Designing a minibinder against 7,8-dihydroneopterin aldolase

The target is 7,8-dihydroneopterin aldolase from Gammaproteobacteria: MNLTSLLYSQLDTIYIEALKTQAIIGIYDWERANRQPLIFDIEMDLPLKSAAMTDDITQTVDYKTVCDQVIEFVENSEFELLETLVEQICEQIFSKHPTVMVIRLKVSKPMAVEQTDTVGLKVTRCR

The starting binder is: HVNFSDEELAEMVMEIFKEAYMENYGMTEEEAEEKLKSISFEHALYLGRVLREALEEEEAAANQ

The predicted pose of the binder on its target:
């Protein structure tokens, strides 16, 4: 196994389920004029075993800090494409949380299509 | 071999991330190095120790 694959085999996951916020997102006139609800599910893969063995919070990621950062970024954004929004969120997390190596992010737009519970986008990004 | 120093392993992790930025995001080497400034030396050392432990586990498994 090469070094990259070996490093990536050592990861555990910190998760955030159903983080609720709102933003201007989309291309339609009503989307440009009105904030709409967005729901995020975020999984962050990082090596946690060493932090757990030393009880050292500096070697892990504070999920409350991530939530606050995502909310602030999203609520101050006005992107047209959901794809752009999710790319920028992943980049913010990677930049601010250096030990995170993989992100799985789902964004849901529950008000976008009346006939559904939600529509959205799921991405996986490696650092 | 797990005969690398902690500093060498940290540098190997940083190289892994640099190449990933260049390959996955189309960055130049200079752009990737700029992005990597957000990773502190302390965090790079931590990730290097993770890599050391993985290498040791792989070596132990190969001897079984």
């Amino acid at each position: 196994m090469n070094l990259t694959s070996l490093l990536y085999s050592q990861l555990d996951t910190i998760y955030i389920e159903a983080l609720k916020t709102q933003a201007i997102i989309g291309i339609y006139d009503w989307e440009r004029a009105n904030r709409q609800p967005l729901i995020f599910d975020i999984e962050m893969d990082l090596p946690l075993k060493s932090a757990a063995m030393t009880d050292d919070i500096t070697q892990t990621v504070d999920y409350k800090t991530v939530c606050d950062q995502v909310i602030e970024f999203v609520e101050n954004s006005e992107f047209e494409l959901l794809e752009t929004l999710v790319e920028q969120i992943c980049e913010q997390i990677f930049s601010k949380h250096p030990t995170v190596m993989v992100i799985r992010l789902k964004v849901s737009k529950p008000m976008a299509v009346e006939q559904t519970d939600t529509v959205g986008l799921k991405v996986t990004r490696c650092r | 071999h797990v005969n690398f120093s902690d500093e060498e392993l940290a540098e190997m992790v940083m190289e892994i991330f640099k190449e990933a930025y260049m390959e996955n995001y189309g960055m130049t080497e200079e752009e990737a190095e700029e992005k990597l400034k957000s990773i502190s030396f302390e965090h790079a050392l931590y990730l290097g120790r993770v890599l050391r432990e993985a290498l040791e586990e792989e070596e132990a498994a190969a001897n079984q």

Every structure and binding effect described here is computed, not measured.

Changing binder phenylalanine 17 to glutamine is predicted to leave affinity about as it is. On helix 1, the ring rests against target Met101 and Arg127, whereas glutamine hydrogen bonds to the Arg127 backbone, perhaps offsetting the lost packing. The starting design stays.

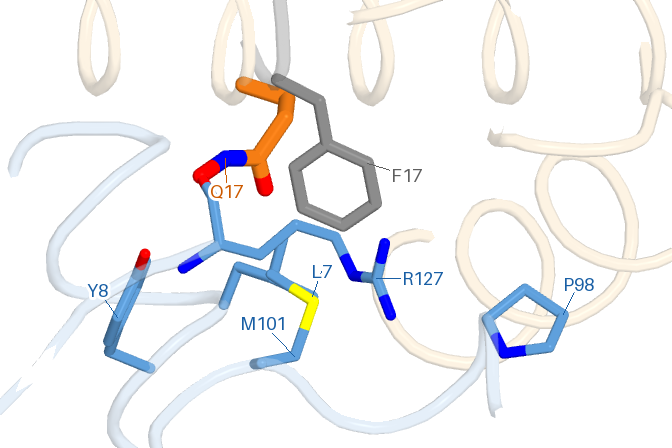
Phenylalanine 17 to glutamine near target Met101 and Arg127, with the old side chain gray, the new one orange and the target blue. Throughout, dashed lines are the polar contacts of just the one model drawn; some don't hold up in repeat predictions, and the text doesn't count them.

After changing glutamate 34 to serine and isoleucine 39 to leucine, predicted binding is on par with the start. Neither side chain at 34, on helix 2, steadily touches the target, and at loop position 39 the two similar hydrophobic residues both meet target Pro98. Neither substitution is kept.

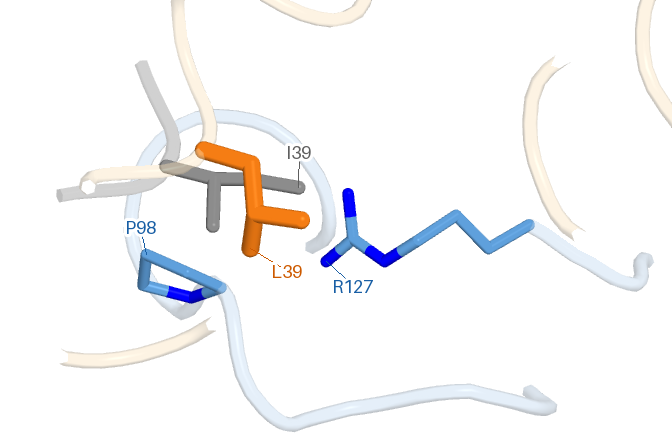
Isoleucine 39 to leucine near target Pro98 and Arg127.

With glutamate 58 changed to glutamine, the binder is expected to attach about as firmly. Both residues only graze target Met1 and Leu6 from helix 3, so the charge seems to matter little. Glutamate stays.

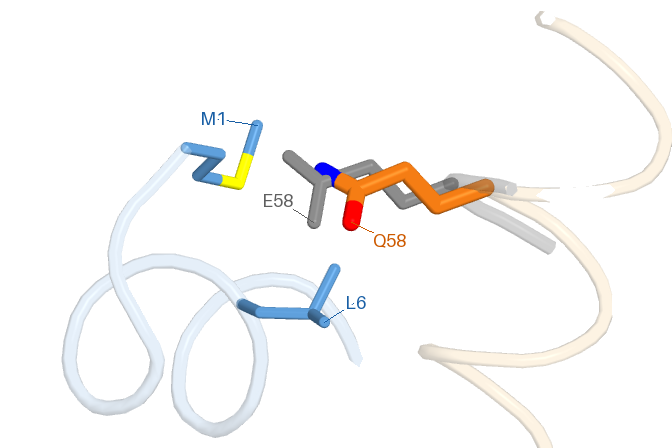
Glutamate 58 to glutamine beside target Met1 and Leu6.

Tyrosine 46 to phenylalanine leaves modelled affinity about the same and is not adopted. This helix 3 tyrosine hydrogen bonds to the backbone of target Pro47 and Ala51 and lies against Ser50, Gln59 and Thr99. Phenylalanine loses those bonds but contacts target Pro47, Gln59 and Thr99, suggesting that the hydroxyl is dispensable.

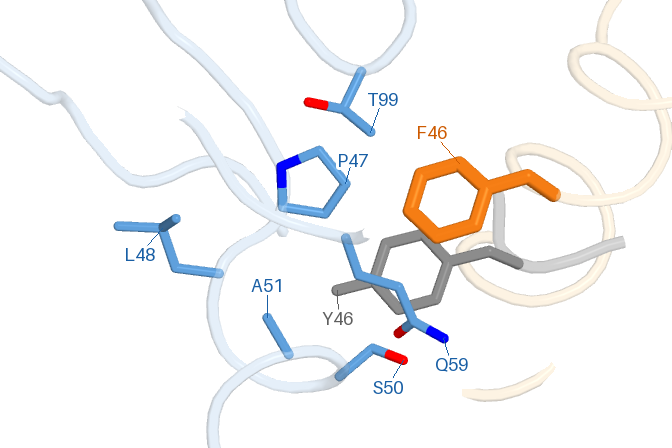
Tyrosine 46 to phenylalanine among target Pro47, Gln59 and Thr99.

Computed binding after asparagine 24 to methionine roughly matches the start, which stands. Asparagine brushes target Cys126 and Arg127, while methionine settles against Cys126. Losses elsewhere, including the hydrogen bond from binder Tyr21 to target Arg127, may cancel that gain.

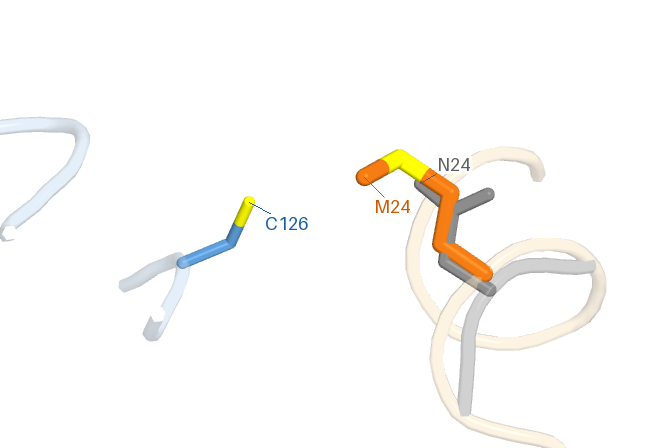
Asparagine 24 to methionine near target Cys126, with the old binder overlaid on the new pose.

With isoleucine 39 changed to tyrosine, the binder is predicted to hold more firmly. Tyrosine keeps the loop's contact with target Pro98, adds a hydrogen bond to its backbone and reaches target Arg127. A longer side chain with a polar tip appears to suit this spot, and the mutant becomes the best design so far.

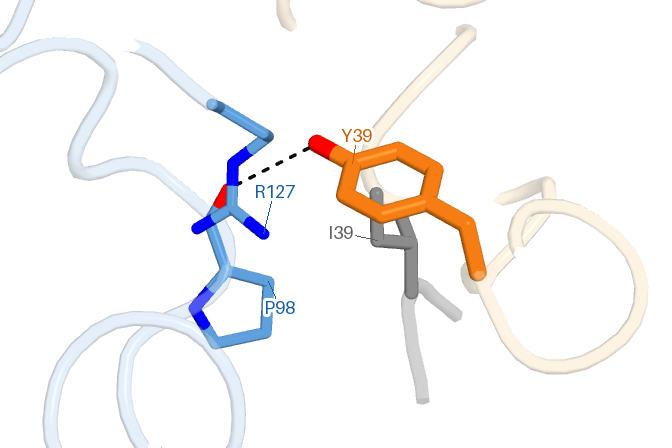
Isoleucine 39 to tyrosine beside target Pro98 and Arg127.

Phenylalanine 17 to aspartate weakens predicted affinity and is dropped. Aspartate scarcely reaches target Met101 and Arg127, where the ring sat, and binder Tyr39 loses its hydrogen bond. Since glutamine was tolerated, the likely trouble is shortness or charge rather than polarity alone.

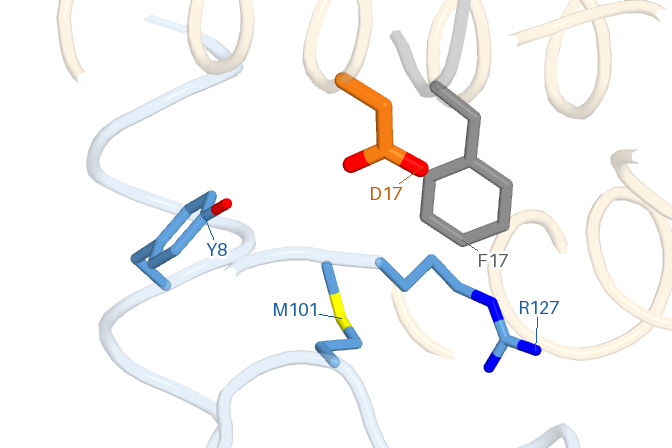
Phenylalanine 17 to aspartate near target Tyr8, Met101 and Arg127.

After tyrosine 25 to lysine and serine 40 to proline, modelled binding surpasses the best design so far. On helix 1, lysine trades tyrosine's contacts with target Arg125 and Cys126 for a salt bridge to target Glu91. In the loop, proline leans on target Pro98, where serine had no lasting contact. Either could be responsible, and both carry forward.

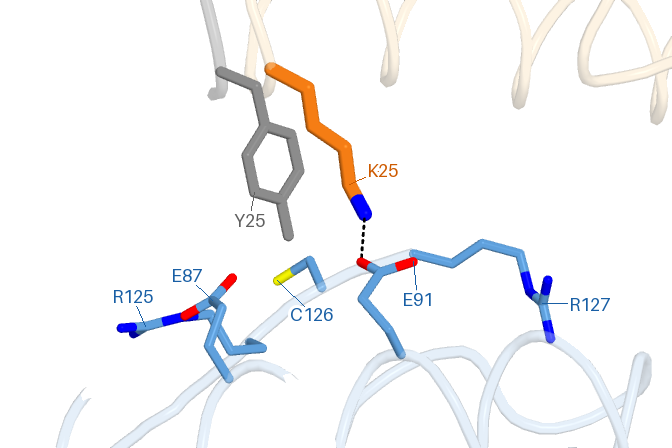
Tyrosine 25 to lysine near target Glu91, Arg125 and Cys126.

Carrying tyrosine 46 to leucine and arginine 49 to tryptophan, the binder is expected to attach less firmly. Leucine loses the hydrogen bond to target Pro47 and only skims Ser50, Gln59 and Thr99. A helical turn away, tryptophan gives up arginine's faint contact with target Gln59. The effects cannot be separated, and both substitutions are discarded.

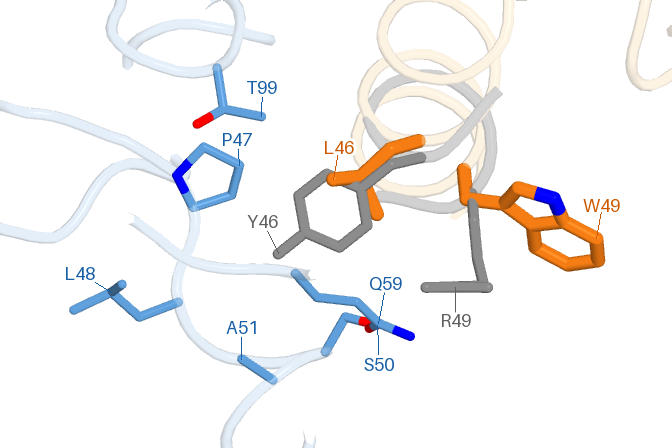
Tyrosine 46 to leucine and arginine 49 to tryptophan near target Ser50, Gln59 and Thr99.

Tyrosine 46 to valine with arginine 49 to threonine lowers computed affinity, so neither is kept. Neither new residue steadily touches the target, which plausibly leaves the patch around target Gln59 and Thr99 poorly covered. Binder Glu57 also loses its salt bridge to target Lys49.

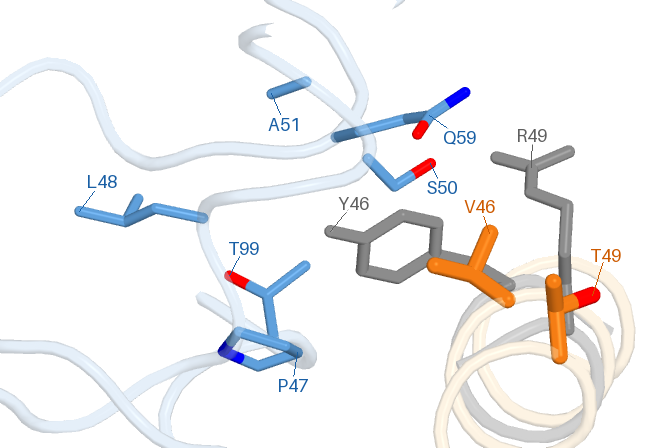
Tyrosine 46 to valine and arginine 49 to threonine near target Pro47, Gln59 and Thr99.

Predicted binding after tyrosine 39 to alanine and tyrosine 46 to arginine is far worse than that of the best design so far. Binder positions 39 and 40 both lose hold of target Pro98, while arginine replaces the contacts of binder Tyr46 with a hydrogen bond to the backbone of target Thr58. Lost packing at either site could contribute, and the pair is rejected.

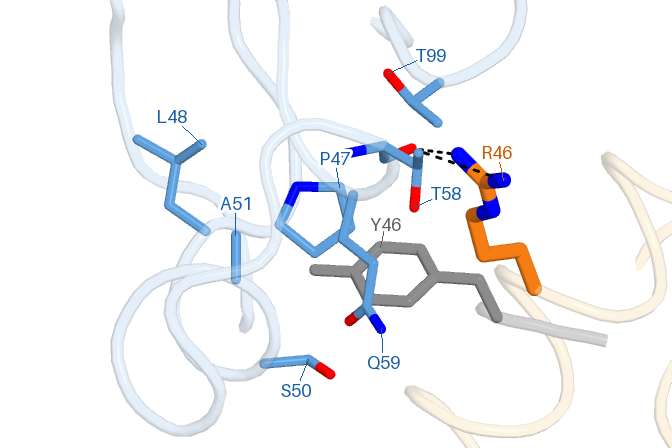
Tyrosine 46 to arginine near target Thr58, Gln59 and Thr99.

With tyrosine 21 changed to tryptophan, the binder is predicted to attach about equally well. This helix 1 position exchanges packing against target Arg127 for a hydrogen bond to its backbone, apparently an even trade. Tyrosine remains.

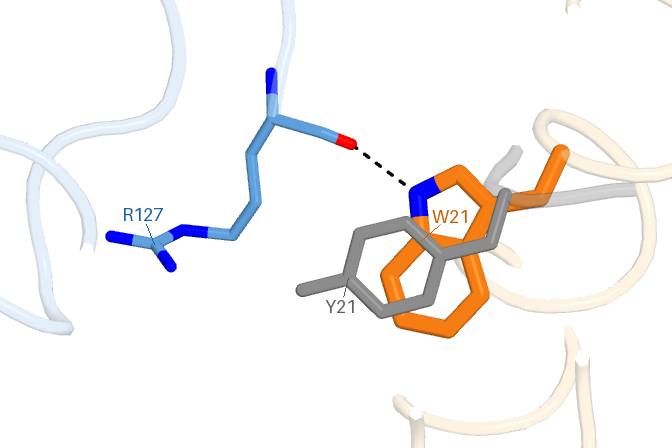
Tyrosine 21 to tryptophan beside target Arg127.

Isoleucine 16 to asparagine sharply weakens modelled affinity and is discarded. From helix 1, isoleucine nestles against target Leu3 and Thr4. Asparagine hydrogen bonds to that threonine instead, probably a poor exchange for nonpolar packing on this leucine-rich target helix.

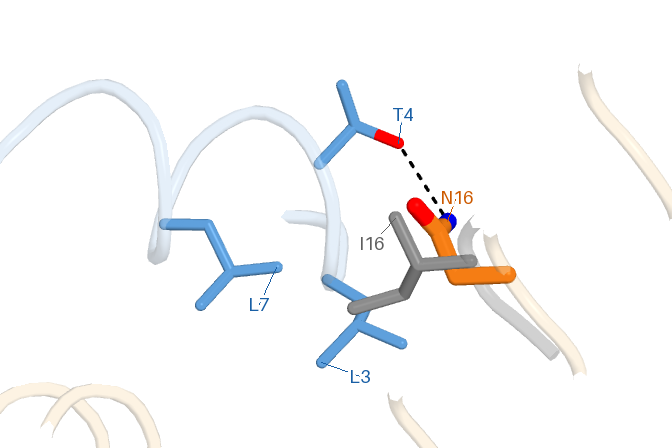
Isoleucine 16 to asparagine near target Leu3, Thr4 and Leu7.

Computed binding after valine 50 to alanine is better than that of the best design so far, and alanine is kept. It still touches target Gln10 and Pro47, while binder Tyr46 gains packing with target Pro47, and binder Leu47 with target Thr99. The smaller side chain may let helix 3 seat more snugly.

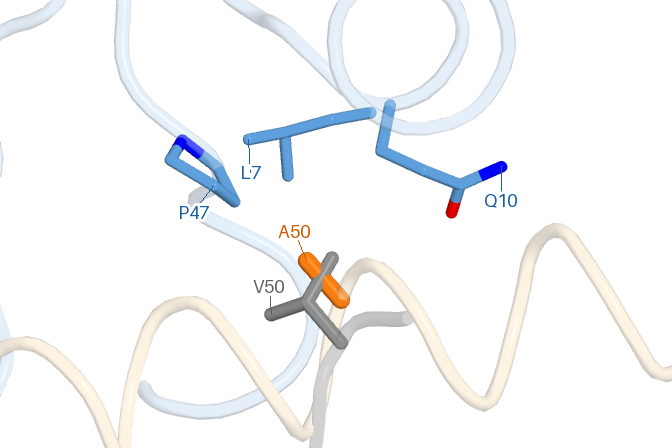
Valine 50 to alanine near target Leu7, Gln10 and Pro47.

With tyrosine 46 changed to isoleucine, the binder is expected to attach more firmly, and this mutant carries forward. Isoleucine retains packing against target Gln59 and Thr99 but loses tyrosine's hydrogen bonds to the target backbone, so the contacts do not explain the gain. Leucine and valine are imperfect comparisons, since both came with binder Val50 and a substitution at 49.

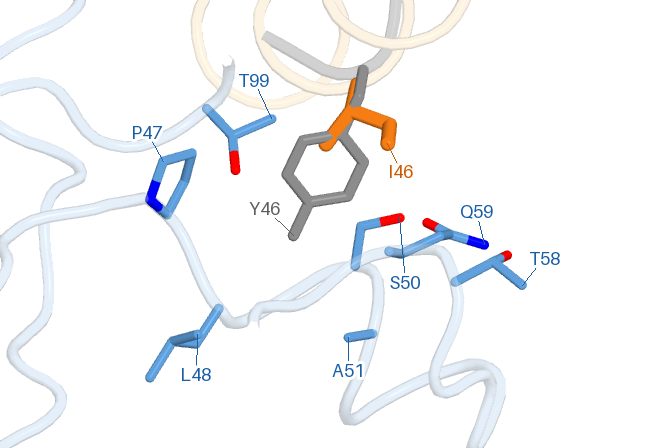
Tyrosine 46 to isoleucine among target Pro47, Gln59 and Thr99.

Returning alanine 50 to valine greatly reduces predicted affinity, so alanine stays. Valine still meets target Gln10 and Pro47, but binder Ile46 loses target Gln59 and Thr99, and binder Leu47 also loses that threonine. This supports the idea that extra bulk props the helix away.

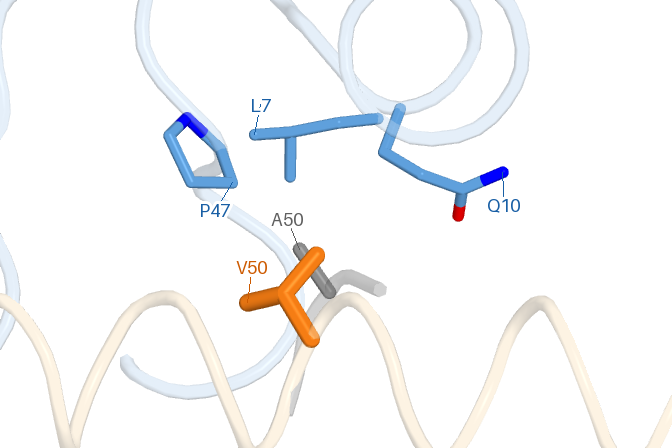
Alanine 50 to valine near target Leu7, Gln10 and Pro47.

Modelled binding after tyrosine 39 to leucine falls far below the best design so far, and tyrosine is retained. Leucine still touches target Pro98, but its side chain cannot hydrogen bond to the backbone there. As with the original isoleucine, nonpolar contact alone seems to offer less.

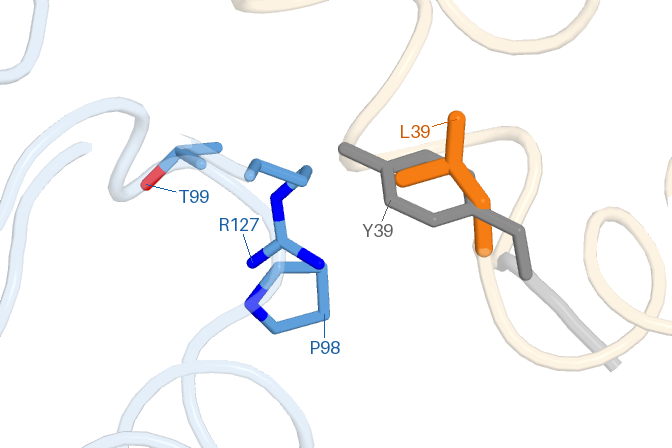
Tyrosine 39 to leucine near target Pro98, Thr99 and Arg127.

Carrying leucine 47 to serine and glutamate 57 to histidine, the binder is predicted to hold far less firmly. Small, polar serine hardly reaches target Pro47 and Thr99, which leucine covered, and histidine loses glutamate's hydrogen bond to target Gln10. Either helix 3 substitution could be at fault, and neither is kept.

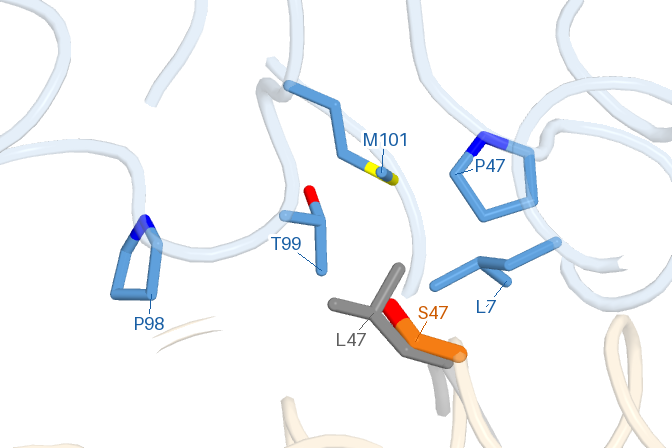
Leucine 47 to serine near target Leu7, Pro47 and Thr99.

The best design overall carries Lys25, Tyr39, Pro40, Ile46 and Ala50, and is predicted to bind far better than the start, with a confidently modelled interface: HVNFSDEELAEMVMEIFKEAYMENKGMTEEEAEEKLKSYPFEHALILGRALREALEEEEAAANQ

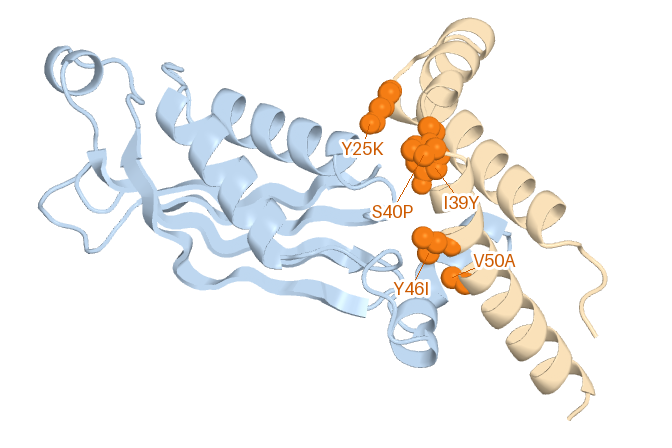
The final complex, with the target pale blue, the binder pale orange and side chains that differ from the start as orange spheres.

Against this target, the predictions favor a largely nonpolar face with a few well-placed hydrogen bonds. Binder Met12, Ile16, Leu51, Ala54 and Leu55 cover the target helix bearing Leu3, Leu6 and Leu7, and position 16 appears to need a hydrophobic side chain. Binder Phe17 lies against target Met101 and Arg127, where glutamine is also tolerated. In the binder loop, they favor tyrosine at 39, which both packs against target Pro98 and bonds to its backbone. Binder Lys25 and Pro40 are supported only as a pair, and only the proline keeps a steady contact in the final model.

On binder helix 3, the favored combination is isoleucine at 46 against target Gln59 and Thr99, with a small alanine at 50 facing target Gln10 and Pro47. Binder Leu47 and Glu57 are best preserved, though their separate contributions are unknown. The substitutions to avoid are asparagine at 16, aspartate at 17, an aliphatic residue at 39 and added bulk at 50, where even valine appears too large.